User: The target is bifunctional 4-hydroxy-2-oxoglutarate aldolase/2-dehydro-3-deoxy-phosphogluconate aldolase from Anoxybacillus.

Target sequence: MDLFEFIRSITIVPVIRGATVDNIIPIGLALQQGGIPIMEITMETREALYALEKAVLELEGMVVGAGTVIDSETAQRVIEAEAQFVVSPSFSVDVIQIAKKRKIFSVAGGLTPTEIVAAFQCGADMIKVFPASTFGPKYIQQIKEPLPHIPLMG

Starting nanobody, numbered sequentially: QVKLEESGGGSVQAGGSLRLSCAASGHTDSYFAMGWFRQVPGKEREGVARIKLSSGSTWYADSVRDRFTISQDNAKNTVYLQMNSLKLEDTAIYYCTLKKRYGKYNVDNENVWGQGTQVTVSS

In silico complex, binder last:
């Protein structure tokens, strides 16, 4: 099963803010016990990168990705830590292209059709519509009608 | 296609030492870490130690952290587990593993497992 089909098959990708080397394994195990074998660790702190590397190395059967990847340096570091996917909160050409070159699944943020198309054309594997809650689920459906080939998530 | 050759197991008295080795052969490009799990009959396998091949970063289970050391010889695609101050509870079958790199085309963790080597610690 490829990562795209896997992400589409699950309802929720938990976002872990404030990950530490001490807390990430218990968090990951609890998610797995709850039937959620995926998580996104935000790169808000220096320690989050170490927590990411630890999670990838230690957890079996867990899909671990990096969130809040906003620049090329962070993208390189999380890919070197063996993150399975990278999530940027906005459209970043550098992040998308590094992920594409390294064959890592990329999720780019986008709100408008212009941003969504630009990110997809740049090479993003999926676009996270953000902020989705402000406009509701009908907004995503309306975007999908003229753009059915672009994978979206909310 | 990828094979693991394990060696170094055996019997030792408590407090003694053993050194396990595991050599990988074949197409290893899609793997990023090597290490050991162990299993006591009738119990689940548990991770013992792992090393990231590109950086040398290590992980240890809490039960072995100050007693076991994992290391690598990059030229030989071989990792070693130095087991010191062995205890009765370290008795188990030790399995070498080669951990697959996650990518967008493979979410199933298809690790390679060795045949296992018995480590027996006696009083």
């Amino acid at each position: 099963m490829d990562l795209f089909e896997f992400i589409r098959s699950i309802t929720i990708v938990p976002v872990i803010r404030g990950a530490t080397v001490d807390n990430i394994i218990p968090i990951g195990l609890a998610l797995q016990q709850g039937g959620i074998p995926i998580m996104e660790i935000t790169m808000e702190t220096r320690e989050a990168l170490y927590a990411l590397e630890k999670a990838v190395l230690e957890l079996e059967g867990m899909v671990v990705g990096a969130g809040t990847v906003i620049d090329s340096e962070t993208a390189q570091r999380v890919i070197e830590a063996e993150a399975q996917f990278v999530v940027s909160p906005s459209f970043s050409v550098d992040v998308i292209q590094i992920a594409k070159k390294r064959k890592i699944f990329s999720v780019a943020g986008g709100l408008t059709p212009t941003e969504i198309v630009a990110a997809f054309q740049c090479g993003a594997d999926m676009i996270k519509v953000f902020p989705a809650s402000t406009f509701g689920p009908k907004y995503i459906q309306q975007i999908k009608e003229p753009l059915p080939h672009i994978p979206l998530m909310g | 296609q990828v094979k693991l050759e394990e060696s170094g197991g055996g019997s030792v008295q408590a407090g003694g030492s053993l050194r396990l080795s595991c050599a990988a052969s074949g197409h290893t490009d899609s793997y990023f870490a090597m290490g050991w799990f162990r299993q006591v009959p009738g119990k689940e396998r548990e991770g013992v130690a792992r090393i990231k091949l590109s950086s040398g970063s290590t992980w240890y289970a809490d039960s072995v952290r100050d007693r076991f050391t994992i290391s690598q010889d990059n030229a030989k695609n071989t990792v070693y587990l130095q087991m010191n101050s062995l205890k009765l509870e370290d008795t188990a079958i030790y399995y070498c593993t080669l951990k697959k790199r996650y990518g967008k085309y493979n979410v199933d963790n298809e690790n390679v497992w060795g045949q296992g080597t018995q480590v027996t610690v006696s009083s």

Expert: All structures and changes in binding described here are computed predictions, not laboratory measurements.

User: The first trial is Y to E at position 105, in the binder's CDR3, where the tyrosine only grazes target M1 and D2. What happens?

Expert: Predicted binding is about the same, so the starting sequence remains the working design. The glutamate lies against target K103 and forms a salt bridge with it, but this pairing of opposite charges brings no evident net gain.

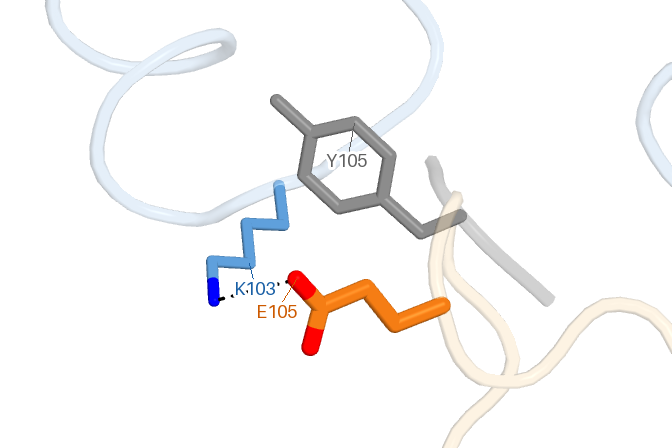
Y to E at position 105 near target K103, with the old binder laid onto the new pose, the old side chain gray, the new one orange and target residues blue. Only one of the repeated predictions is pictured each time, with dashes for its possible hydrogen bonds; the discussion ignores those that don't recur across predictions.

User: What about G to T at position 103 with V to Y at position 107, both in CDR3? The glycine skims target L3 and Q84. The valine rests against target M1, L3 and F6 and shares a backbone hydrogen bond with M1.

Expert: This is a better predicted binder and becomes the working design. The threonine meets target K103, which also gains a backbone hydrogen bond with binder K104 and contact with binder Y105. The new tyrosine keeps the backbone bond and lies against target D2 and L3. This trial alone cannot say which replacement helps.

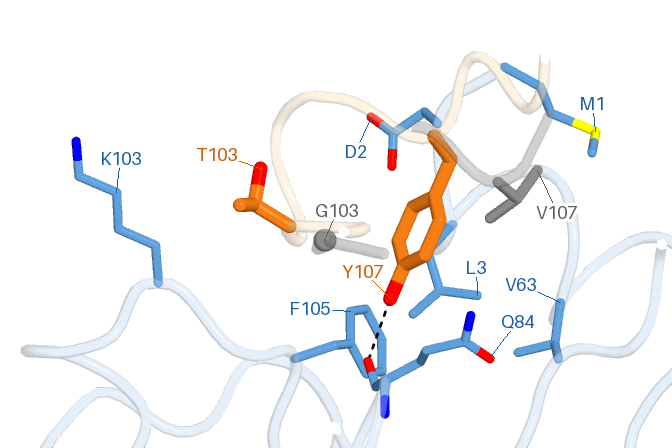
G to T at position 103 and V to Y at position 107, with target M1, D2, L3, Q84 and K103.

User: How does S to D at position 57, in CDR2, fare with Y to R at position 105? The serine brushes target E53 and L57, and the tyrosine leans on target K103.

Expert: The variant is expected to be a weaker binder and is set aside. The aspartate sits near the like charge of target E53, while the arginine leaves target K103 and hardly reaches D2. Repulsion, lost packing or both may be responsible.

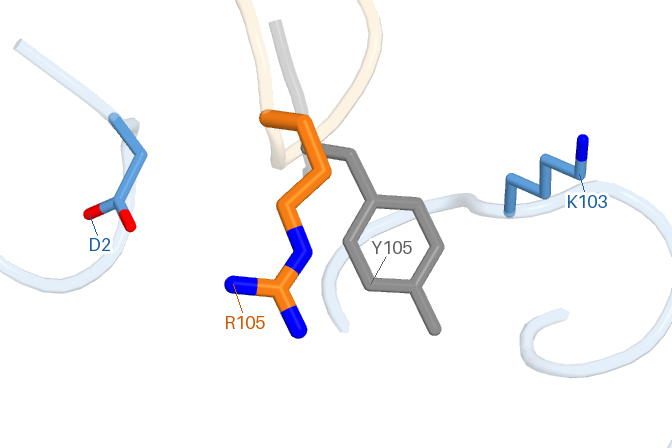
Y to R at position 105, with target D2 and K103.

User: And R to I at position 101, in CDR3, with Y to F at position 107? The arginine makes a salt bridge with target E82. The tyrosine contacts target D2 and L3 and bonds to M1 through the backbone.

Expert: Together they give a poorer predicted binder. The phenylalanine spreads across target M1, D2, L3, F6 and V63 but loses the backbone bond, and isoleucine cannot keep the salt bridge. The added nonpolar contact apparently does not repay these polar losses.

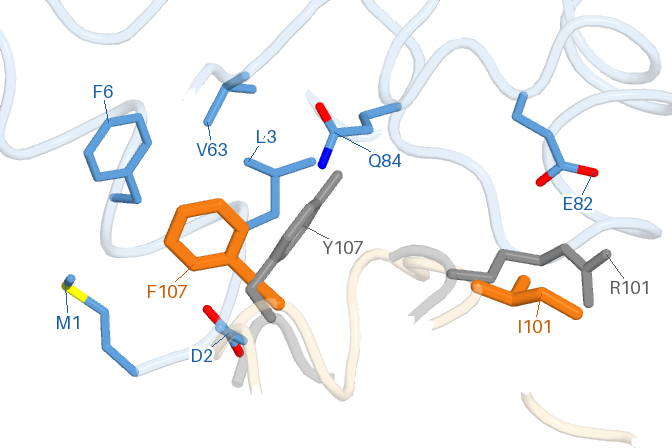
R to I at position 101 and Y to F at position 107, with target M1, L3, F6, V63 and E82.

User: What does Y to V at position 107 do alone, replacing that same tyrosine beside target M1, D2 and L3?

Expert: It is expected to make a stronger binder and is carried forward. Valine keeps the backbone bond to target M1 and settles against nonpolar L3 and F6, which may suit a compact hydrophobic side chain. Binder S55 also gains a hydrogen bond to target E53. The working design now differs from the start only by T103, so the threonine is beneficial by itself.

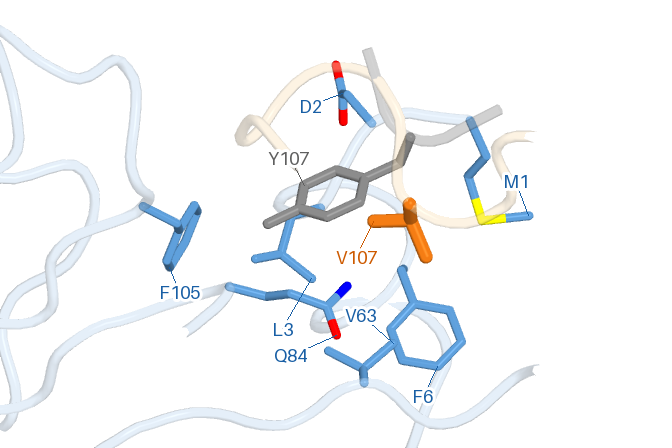
Y to V at position 107, with target M1, D2, L3 and F6.

User: Next is F to Y at position 32, in CDR1, where the phenylalanine sits against target V56 and E82.

Expert: The result is a much poorer predicted binder. The tyrosine retains target E82 but loses V56, and several CDR2 contacts disappear. The added hydroxyl is probably hard to accommodate beside the nonpolar valine.

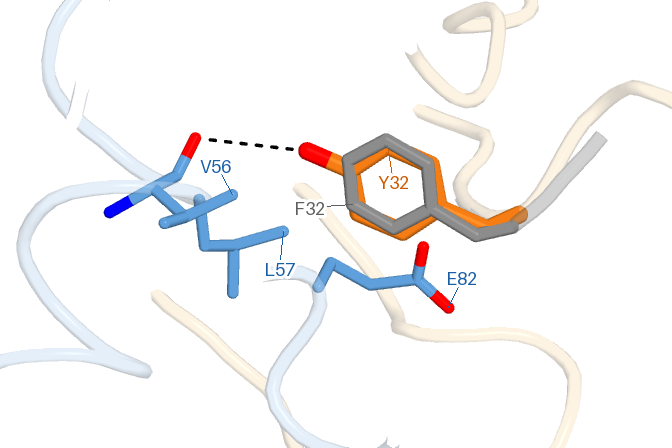
F to Y at position 32, with target V56, L57 and E82.

User: What of K to F at position 104 with D to F at position 108, both in CDR3? The lysine lies along target K103, I104 and F105, forms a salt bridge with D125, and shares backbone hydrogen bonds with L3 and K103. The aspartate just grazes target M1.

Expert: A far weaker binder is expected. Binder F108 finds target F6, P37, G61 and V63, but binder F104 loses the salt bridge and the backbone bond to target K103. Those losses plausibly outweigh the new packing, though neither replacement is isolated.

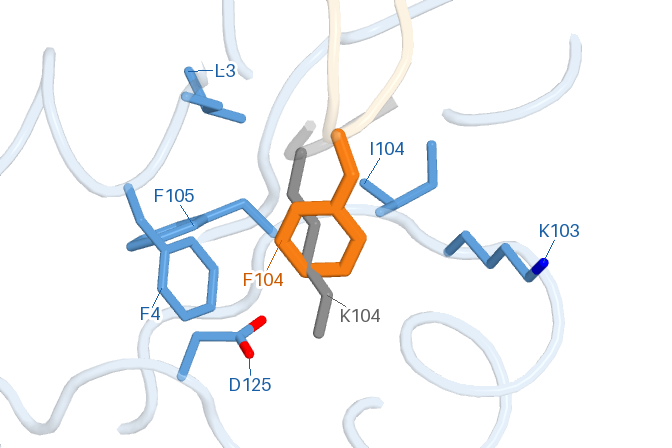
K to F at position 104, with target L3, K103, I104, F105 and D125.

User: How about K to R at position 99, in CDR3? The lysine forms a salt bridge with target E60 and a hydrogen bond to the backbone of V56.

Expert: This is a better predicted binder, and R99 joins the working design. Arginine keeps both interactions and adds a hydrogen bond to the backbone of target L57. Its broad guanidinium group likely reaches neighboring carbonyls at this helix end more readily than lysine's single amine.

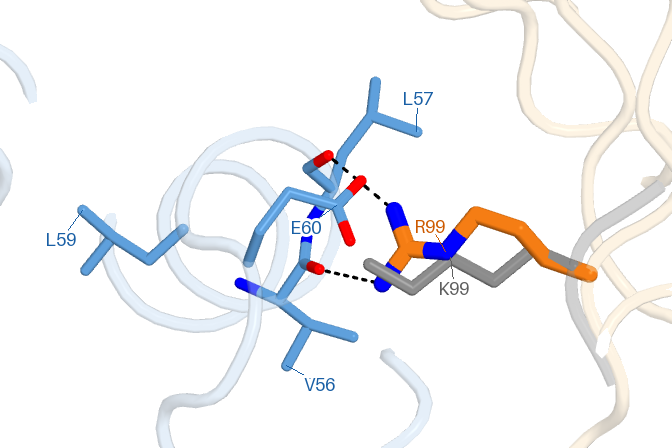
K to R at position 99, with target V56, L57, L59 and E60.

User: Now S to I at position 57 comes with K to N at position 104. The serine scarcely meets target E53 and L57, while the lysine engages target L3, K103 through F105, and D125.

Expert: The pair makes a much poorer predicted binder. Isoleucine rests on target E53, and the short, neutral asparagine holds only target K103. Losing the lysine's reach and charge is again a likely cause, though the isoleucine may contribute.

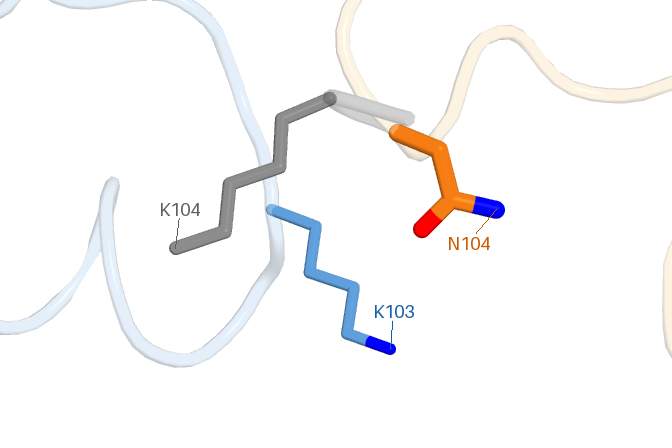
K to N at position 104 beside target K103, with the old binder laid onto the new pose.

User: What follows from T to W at position 103, where the threonine contacts target K103?

Expert: It is expected to be a much weaker binder. Tryptophan still touches target K103, but binder Y105 no longer does, and binder K104 loses its backbone bond to target L3. The bulky ring seems to displace its neighbors in the loop.

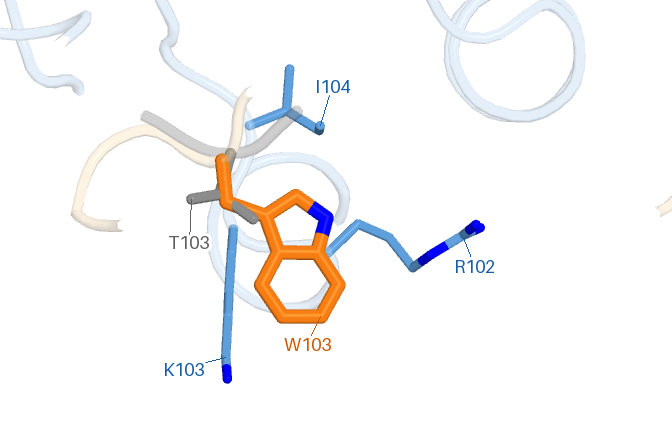
T to W at position 103, with target R102, K103 and I104.

User: And W to Y at position 59, in CDR2? The tryptophan lies against target E58.

Expert: That yields a far poorer predicted binder. The tyrosine instead contacts target L57 and hydrogen bonds to E53, while binder R50 loses its salt bridge with target E60 and its bond to the E58 backbone. Although binder W113 picks up E60, the large ring at position 59 may be needed to keep R50 in place.

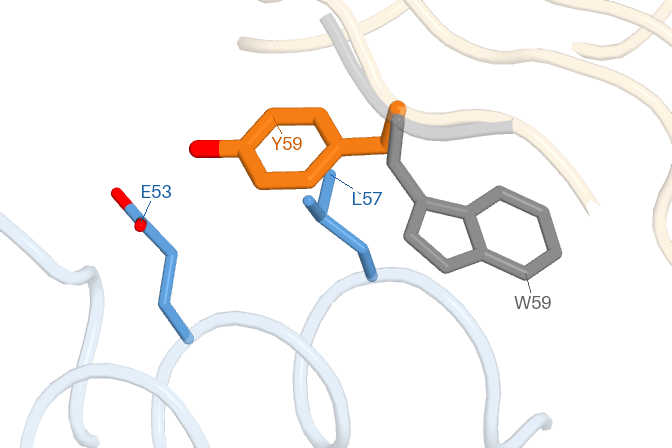
W to Y at position 59 near target E53 and L57, with the old binder laid onto the new pose.

User: Consider R to K at position 99 with T to S at position 103. The arginine bonds to target V56, L57 and E60, and the threonine touches target K103.

Expert: This variant is expected to be a weaker binder. Lysine keeps the salt bridge without the backbone bonds, and serine hardly reaches target K103. That fits arginine's earlier advantage, leaving serine's share uncertain.

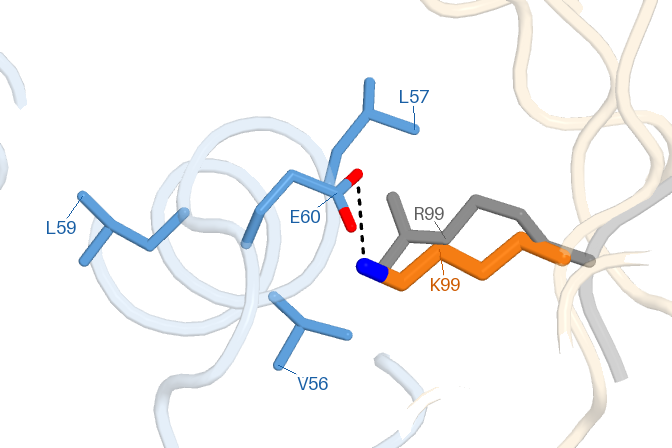
R to K at position 99, with target V56, L57, L59 and E60.

User: What about Y to G at position 105, where the ring leans on target K103?

Expert: It is a poorer predicted binder. Glycine makes no lasting contact, and binder K104 loses its hold on target L3, I104 and F105. Swapping the ring for a flexible residue probably loosens this part of CDR3.

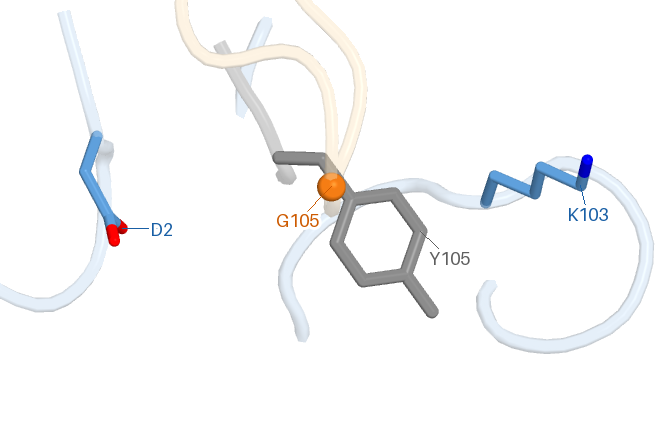
Y to G at position 105, with target D2 and K103.

User: How does S to T at position 57 do with R to F at position 99? The serine skims target E53 and L57. The arginine pairs with target E60 and bonds to the V56 and L57 backbone.

Expert: A much weaker binder is expected. Threonine finds no stable partner, phenylalanine only brushes target L57, and binder R50 also loses target E60. Removing both salt bridges from that glutamate is the likely cost, though the replacements are not separated.

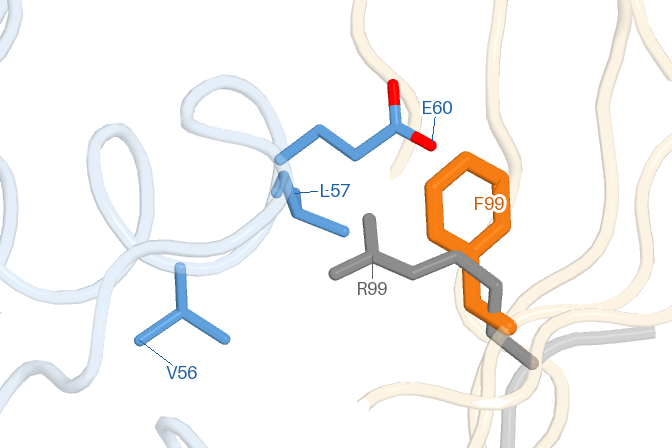
R to F at position 99, with target V56, L57 and E60.

User: And F to L at position 32 with R to E at position 99? The phenylalanine contacts target V56 and E82, and the arginine target V56, L57 and E60.

Expert: This is a far poorer predicted binder. No reliable pose emerges, so contacts cannot explain the result. Repulsion between the new glutamate and target E60 is one possibility.

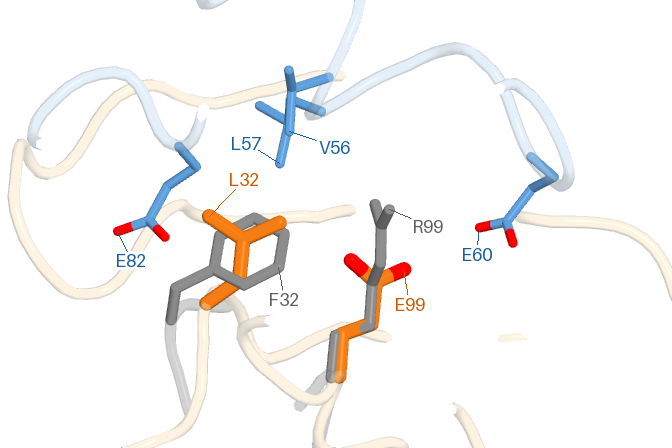
F to L at position 32 and R to E at position 99, laid onto the earlier design's pose, with target V56, L57, E60 and E82.

User: What does R to N at position 101 do? The arginine lies against target E82 in a salt bridge.

Expert: It is expected to give a much weaker binder. Asparagine hydrogen bonds to target E82 and Q84, but the salt bridge goes, and target K103 loses its contact with binder T103 and its backbone bond with binder K104. Short, neutral contacts seem a poor substitute for a long, charged side chain.

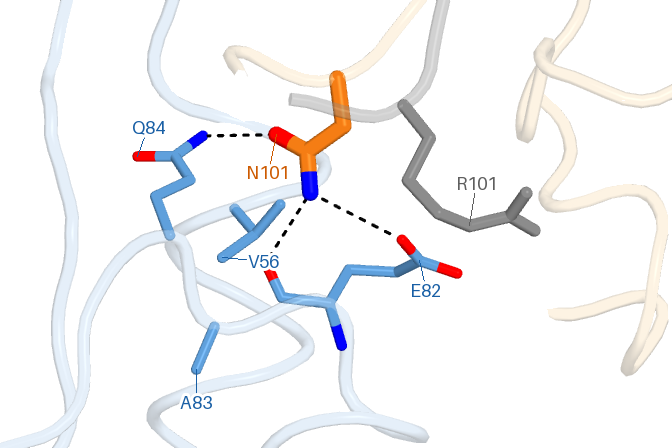
R to N at position 101, with target V56, E82, A83 and Q84.

User: How about Y to V at position 105, replacing the ring against target K103?

Expert: The variant is a poorer predicted binder. Valine still touches target K103, yet binder K104 loses its backbone bond to target L3, and binder V107 leaves target F6. The branched side chain may alter the loop's shape.

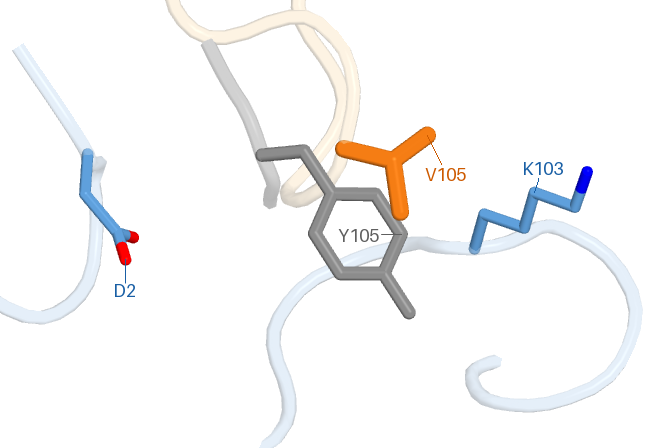
Y to V at position 105, with target D2 and K103.

User: Which design is best overall, and what does this target want?

Expert: The best carries G to T at position 103 and K to R at position 99. It is a much better predicted binder than the start, with moderate confidence in its modelled interface.

Final sequence: QVKLEESGGGSVQAGGSLRLSCAASGHTDSYFAMGWFRQVPGKEREGVARIKLSSGSTWYADSVRDRFTISQDNAKNTVYLQMNSLKLEDTAIYYCTLRKRYTKYNVDNENVWGQGTQVTVSS

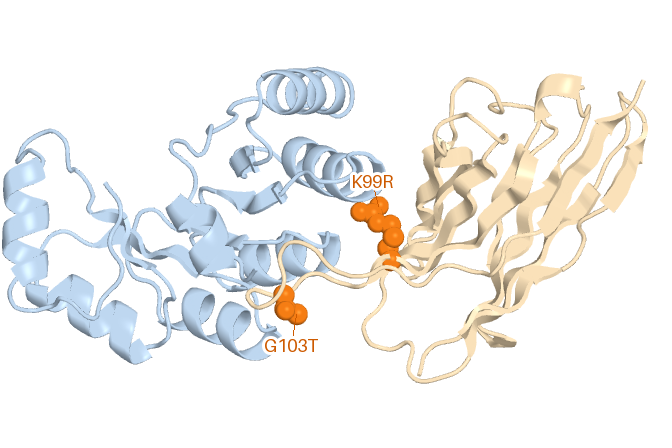
The whole final complex, with the target pale blue, the binder pale orange and side chains that differ from the start as orange spheres.

The predictions favor long, positive side chains facing the target's acids: binder R50 and R99 at E60, K52 at E53, R101 at E82 and K104 at D125, although R50 and K52 are never varied. They also favor the binder's aromatic F32 and W59, a modestly sized threonine at 103, tyrosine at 105 alongside that threonine, and a compact valine at 107, with CDR3's backbone bonds to target M1, L3 and K103 intact.

They disfavor removing the positive charges, adding a hydroxyl at binder position 32, putting a bulky ring at 103 and, less certainly, placing acids near target E53 or E60. New contacts tend not to improve predicted binding when they cost existing salt bridges or backbone hydrogen bonds.